The target is the cation transport regulator ChaB from Cyanobacteriota.

Target sequence: MAYENLEQLPQEVKELTSEGQKLFMTAFNASVSDGLSDEKAHDVAWNSVKNSFAQDAEGNWQFKAGMREHDTTTGTIPHS

Starting minibinder sequence: PSRKEVEKQFIDLFDELARNKPQGREPLRILKKKLLSGKESLTSILIDLNKIKREIARKIEEEERRERENN

Here is the predicted structure of the unmutated complex.
Amino acid sequence: MAYENLEQLPQEVKELTSEGQKLFMTAFNASVSDGLSDEKAHDVAWNSVKNSFAQDAEGNWQFKAGMREHDTTTGTIPHS
Amino acid sequence: PSRKEVEKQFIDLFDELARNKPQGREPLRILKKKLLSGKESLTSILIDLNKIKREIARKIEEEERRERENN
Repeated sequence: MAYENLEQLPQEVKELTSEGQKLFMTAFNASVSDGLSDEKAHDVAWNSVKNSFAQDAEGNWQFKAGMREHDTTTGTIPHS
Repeated sequence: PSRKEVEKQFIDLFDELARNKPQGREPLRILKKKLLSGKESLTSILIDLNKIKREIARKIEEEERRERENN
């Protein structure tokens, strides 16, 4: 099924920023509209979010400018 | 969901991204026009959006690097 507003999003998605929640909702609905299964659309939506956002050391989702593949710490990123 | 409903969601998302990250204003404007043309799949628009978000991140990093070199 489709998500029509941010309130319908899963609780774990509601922990994202406004931009992240909108990205998830839109990516899910785009996938469903193009004919993907709900399961695949869910995967696409999460992949889209994780492509642009990562959790910092405090668990807060941040836009990935300056972050690397193992972004579990703030501000210091070793070579990938 | 209808294509028109998803288009509205993309437009709202593009507008928020452009407000939050001015580096994306121009490429997001171009992607919005591509979306509204109706000639692309919604998944293709999403792929392009994800590319634009990575480009914005690179521009931010470049601006920070350039600023360090100018100081």

All structures and binding changes here come from a prediction model and its scoring, not from measurement.

## Position 10

What happens when the binder's first helix takes Phe10Asn? The candidate ranks far lower than the starting design. Phe10 rests against target Thr26 and Ala30, whereas with asparagine the binder cannot be placed reliably. A small polar amide probably cannot replace that nonpolar surface.

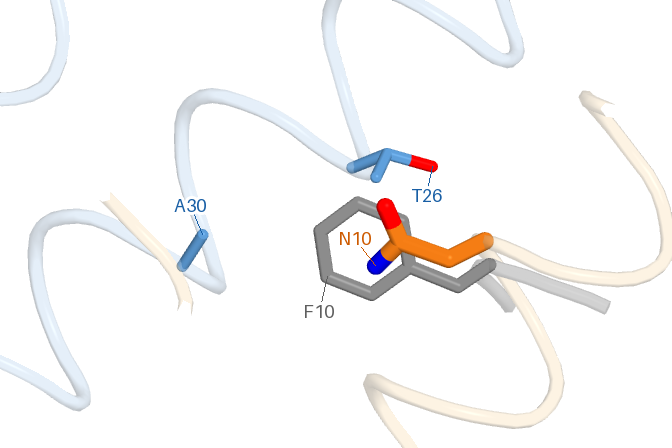
Phe10Asn, with the old side chain gray, the new one orange, and target Thr26 and Ala30 blue. These views use one predicted model apiece and draw its polar contacts as dashes; some don't hold up in repeat predictions, and the text doesn't count them.

## Position 61

Does Glu61His, in the binder's third helix, matter? It is predicted to be neutral. Histidine settles against target Ala65 and Gly66, which glutamate only grazes, but closer contact with this loop earns no advantage.

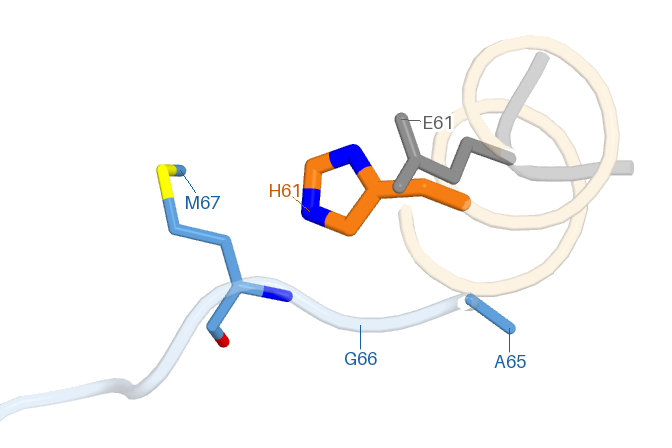
Glu61His beside target Ala65, Gly66 and Met67.

## Positions 16, 46 and 56

What about Glu16Ile, Leu46Arg and Ile56Val together? The candidate is far inferior by the score. Ile16 gives up a hydrogen bond to target Ser18 and a salt bridge to target Lys22, Arg46 brings charge against target Ala27 and Val44, and Val56 loses hold of target Phe63. The whole binder shifts, and no single mutation can be blamed.

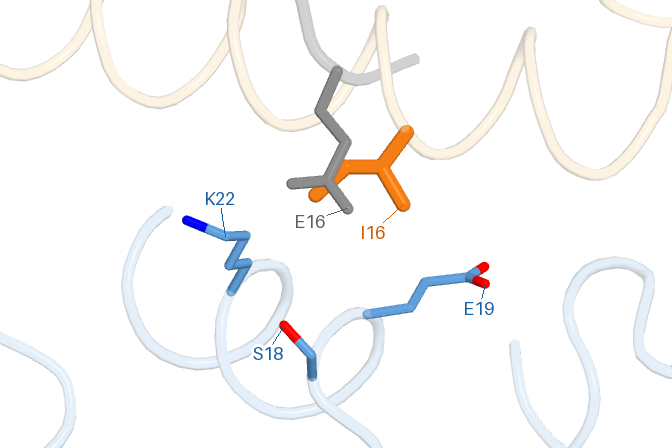
Glu16Ile beside target Ser18, Glu19 and Lys22.

## Position 54

How does Arg54Lys fare? It ranks about level, so the starting design remains the current lead. Lysine keeps the positive charge but loses arginine's hydrogen bond and packing with target Asn51, suggesting that these are dispensable.

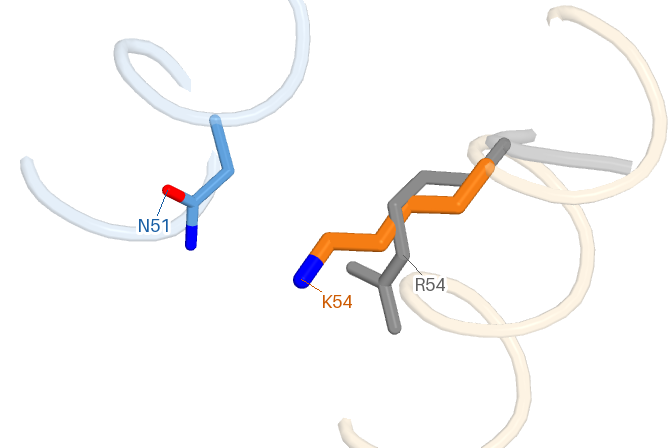
Arg54Lys beside target Asn51.

## Positions 21, 53 and 60

What follows from Lys21Leu, Lys53Glu and Ile60Tyr? The candidate ranks higher and becomes the current lead. In a binder loop, Leu21 drops a salt bridge to target Glu19 but stays against target Phe63, a natural partner for a nonpolar side chain. Glu53 leaves that ring, touching target Asn51 and hydrogen bonding to target Ser52, while Tyr60 spans target Ala65 and Gly66. Binder Leu17 and Asn20 also gather on the ring. The credit belongs to the combination.

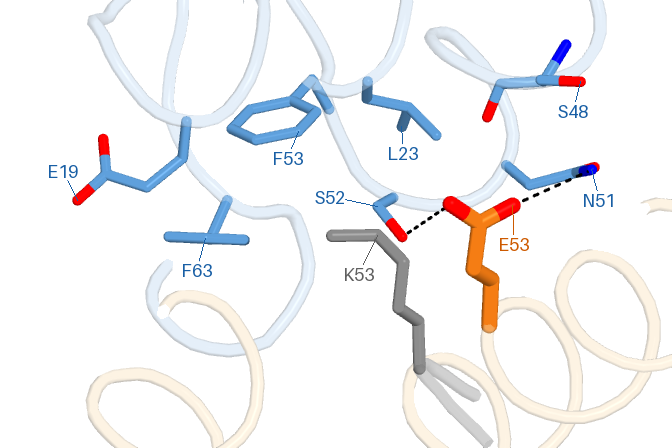
Lys53Glu among target residues including Asn51, Ser52 and Phe63.

## Isoleucine at 10

Where does Phe10Ile land? It ranks far below the current lead. Isoleucine keeps the contact with target Thr26 but misses target Ala30. Since asparagine also fares badly, this site seems to need phenylalanine's reach as well as its nonpolar character.

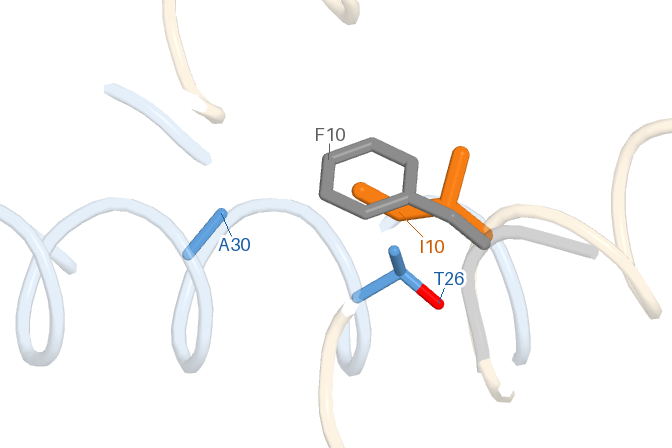
Phe10Ile beside target Thr26 and Ala30.

## Position 53

Does Glu53Leu change the ranking? Hardly at all. Leucine still lies against target Ser52 but loses the hydrogen bond to it and the contact with target Asn51. Neither that bond nor the negative charge appears essential.

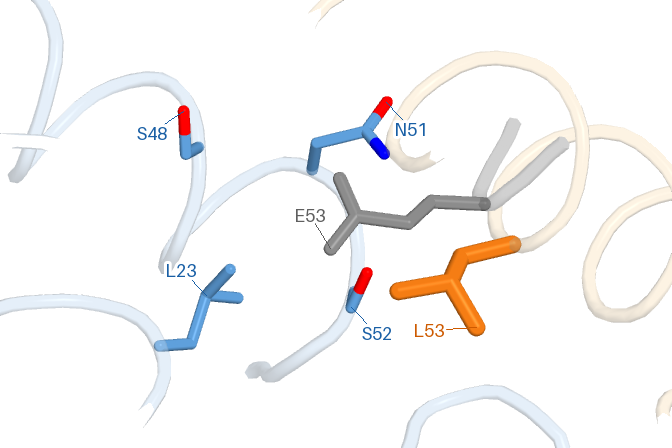
Glu53Leu near target Asn51 and Ser52.

## Position 64

What does the charge reversal Glu64Arg do? It is predicted to be neutral. A salt bridge with target Arg68 gives way to glancing contacts, while binder Tyr60 gains a hydrogen bond to the backbone of target Met67. The bridge may matter little, or the new bond may compensate.

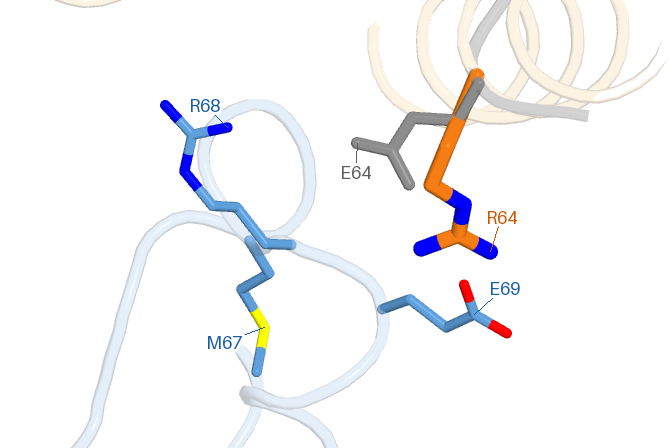
Glu64Arg beside target Met67, Arg68 and Glu69.

## Positions 9, 20 and 53

How do Gln9Tyr, Asn20Arg and Glu53Val perform together? The candidate is inferior by the score. Tyr9 trades a hydrogen bond with target Asn29 for one with the backbone of target Glu4. Arg20 and Val53 lose hydrogen bonds to target Glu19 and Ser52, respectively. These polar losses may add up, though their shares cannot be separated.

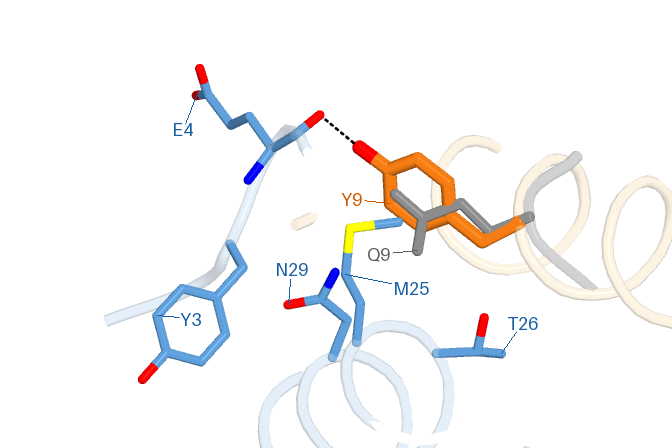
Gln9Tyr near target Glu4, Met25, Thr26 and Asn29.

## Positions 6, 46 and 50

And Val6Pro with Leu46Tyr and Asn50Ser? This set is predicted to be strongly deleterious. In the current lead, Val6 and Leu46 cover target Ala27, Asn29 and Ala30, and Asn50 hydrogen bonds to target Ser48 and Asn51. Afterward, no reliable arrangement emerges. Proline may disturb the binder's first helix, but any of the three could contribute.

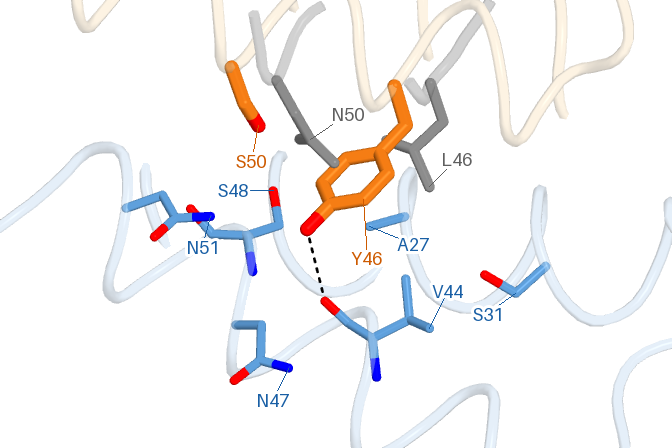
Leu46Tyr and Asn50Ser near target Ala27, Val44, Ser48 and Asn51.

## Position 12

What comes of lengthening an acid with Asp12Glu? The candidate ranks alongside the current lead. Aspartate's salt bridge to target Lys22 disappears and glutamate finds no lasting partner, so this pairing seems to contribute little.

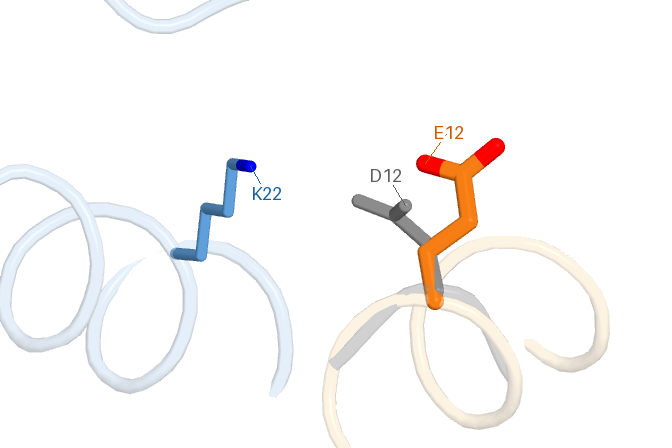
Asp12Glu beside target Lys22.

## Position 42

What about trimming a side chain with Leu42Ala? By the score, little changes. Alanine still touches target Ala30, as leucine does, which suggests that the extra bulk is unnecessary.

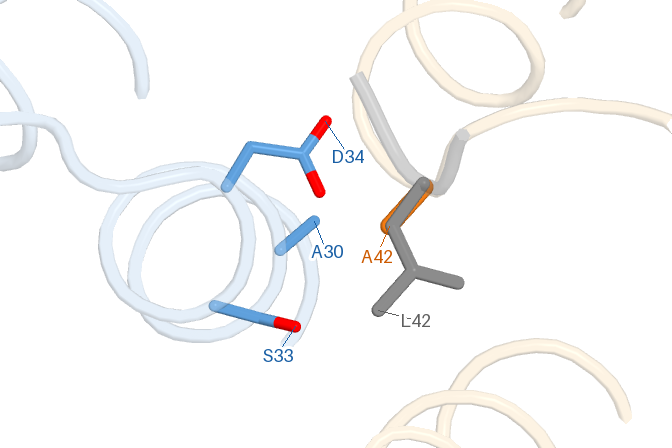
Leu42Ala beside target Ala30, Ser33 and Asp34.

## Position 46

How does Leu46Tyr behave alone? It ranks far lower. Tyrosine retains target Ala27, reaches target Val44 and Ser48, and hydrogen bonds to that valine's backbone. Meanwhile, binder Thr43 loses its packing against target Asp34, and binder Asn50 its hydrogen bond to target Asn51. The ring may be too bulky to let its neighbors sit well.

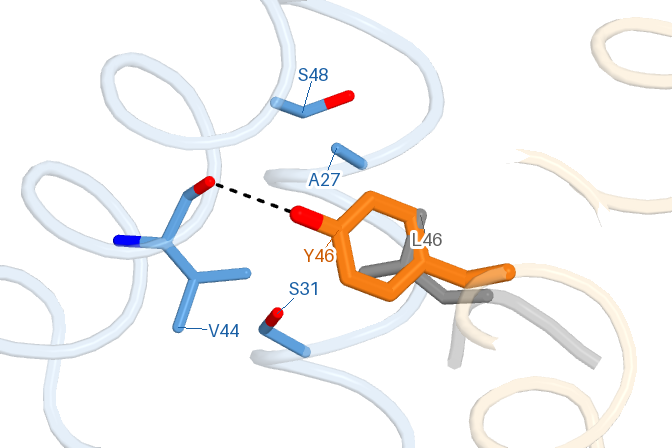
Leu46Tyr near target Ala27, Val44 and Ser48.

## Positions 13, 20 and 54

What do Leu13Lys, Asn20Ile and Arg54Lys bring? Together they are far inferior by the score. Leu13 nestles against target Lys22, Leu23 and Thr26, whereas Lys13 merely brushes target Glu19. Ile20 loses target Glu19 and Phe63, and Lys54 scarcely reaches target Asn51. Arg54Lys alone is neutral in the starting design, so suspicion falls on the other two, which put charge on a nonpolar patch and remove a hydrogen bond.

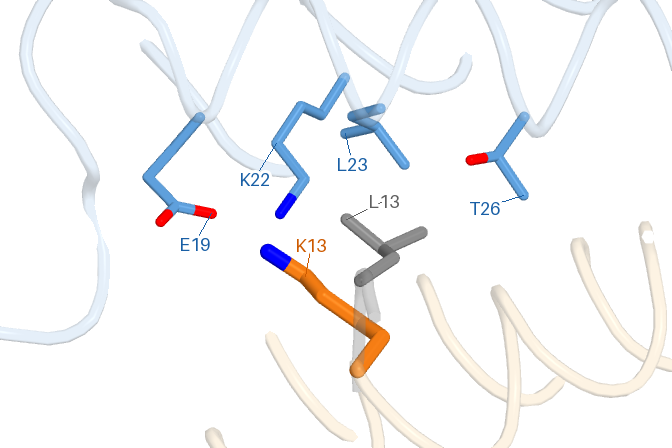
Leu13Lys beside target Glu19, Lys22, Leu23 and Thr26.

## Position 57

What is the effect of Ala57Ile? It is predicted to be beneficial, and the candidate becomes the current lead. Alanine touches only target Lys64, while isoleucine also reaches target Ser52 and Phe63. The branched side chain plausibly fills spare room there, although contacts along the binder's first helix rearrange too.

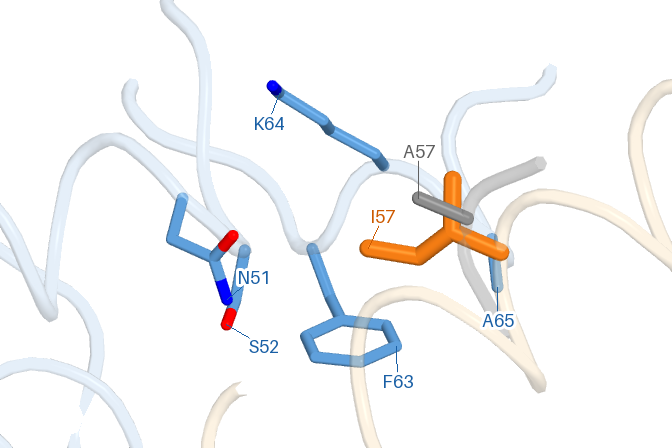
Ala57Ile near target Ser52, Phe63 and Lys64.

## Methionine at 57

How does Ile57Met compare? It ranks far lower. Methionine lies along target Lys64 and Ala65 and abandons target Ser52 and Phe63. Alanine also misses those two, so isoleucine's shape seems to count for more than nonpolar character alone.

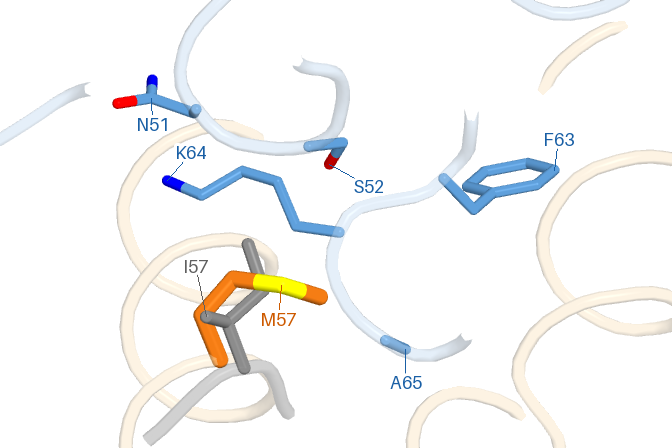
Ile57Met near target Ser52, Phe63, Lys64 and Ala65.

## Position 60

What if Tyr60Ile restores the starting residue? The candidate is superior by the score and takes over as the current lead. Both side chains touch target Ala65, but binder Ile56 now regains target Phe63, perhaps because the smaller residue lets the helix settle. Evidently, a favorable combination can include a mutation worth undoing later.

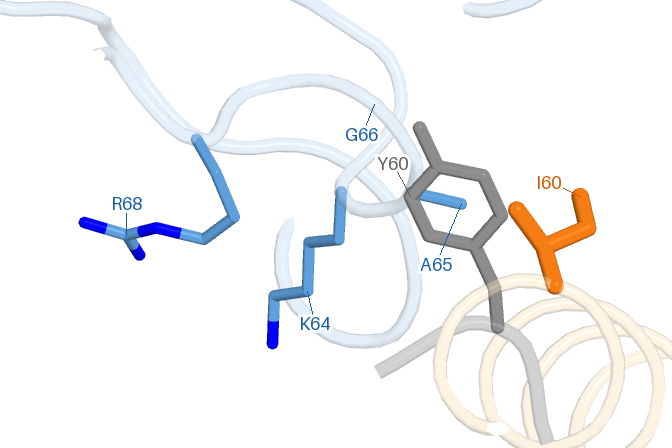
Tyr60Ile near target Lys64, Ala65 and Gly66.

## Arginine at 42

Where does Leu42Arg rank? It comes out lower than the current lead. Arginine keeps target Ala30 and adds hydrogen bonds to target Ser33 and Asp34, plus a salt bridge to the latter. These contacts do not explain the decline.

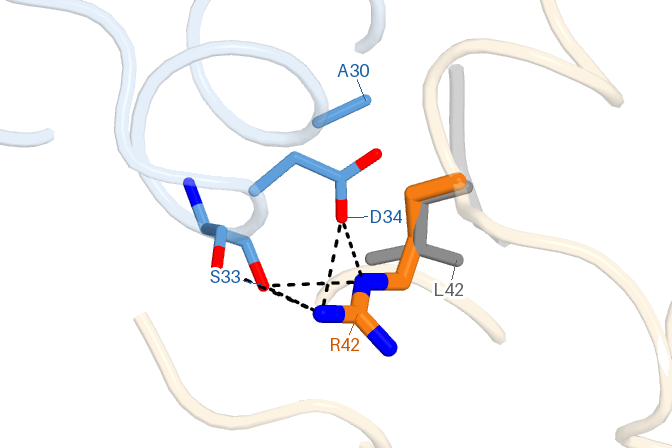
Leu42Arg beside target Ala30, Ser33 and Asp34.

## Glutamate at 12

Does Asp12Glu act differently in the current lead? It is again predicted to be neutral. The packing and salt bridge with target Lys22 vanish, while binder Glu61 pairs with target Arg68. The aspartate's bridge looks dispensable in both settings.

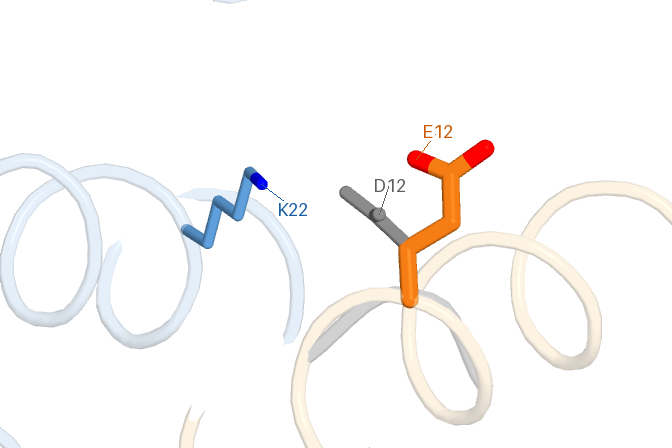
Asp12Glu beside target Lys22.

## What ChaB asks of a binder

Which design comes out on top? The one carrying Lys21Leu, Lys53Glu and Ala57Ile, which ranks far higher than the start and has a confidently predicted interface.

Final sequence: PSRKEVEKQFIDLFDELARNLPQGREPLRILKKKLLSGKESLTSILIDLNKIEREIIRKIEEEERRERENN

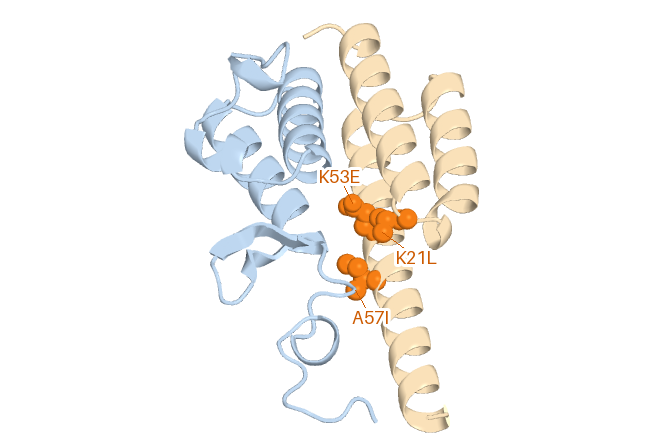
The final complex, with the target pale blue, the binder pale orange, and side chains that differ from the start as orange spheres.

The predictions favor closely fitted nonpolar side chains along the target helix running through Lys22 and Ala30. Binder Phe10 and Leu46 have the clearest support, while the case for Leu13 rests on a combined mutation. Around target Ser52, Phe63 and Ala65, they favor isoleucine at binder positions 57 and 60, accompanied by Leu21 and Ile56, whose separate contributions are untested.

Binder Gln9, Glu16, Asn20 and Asn50 supply polar contacts, and candidates replacing them rank lower, though always with other mutations present. Binder positions 12, 53, 54, 61 and 64 tolerate the single substitutions tried, and position 42 accepts alanine.

The predictions disfavor asparagine or isoleucine at binder position 10, arginine at 42, tyrosine at 46 and methionine at 57. Against this target, a side chain's fit appears to matter more than an added hydrogen bond or salt bridge.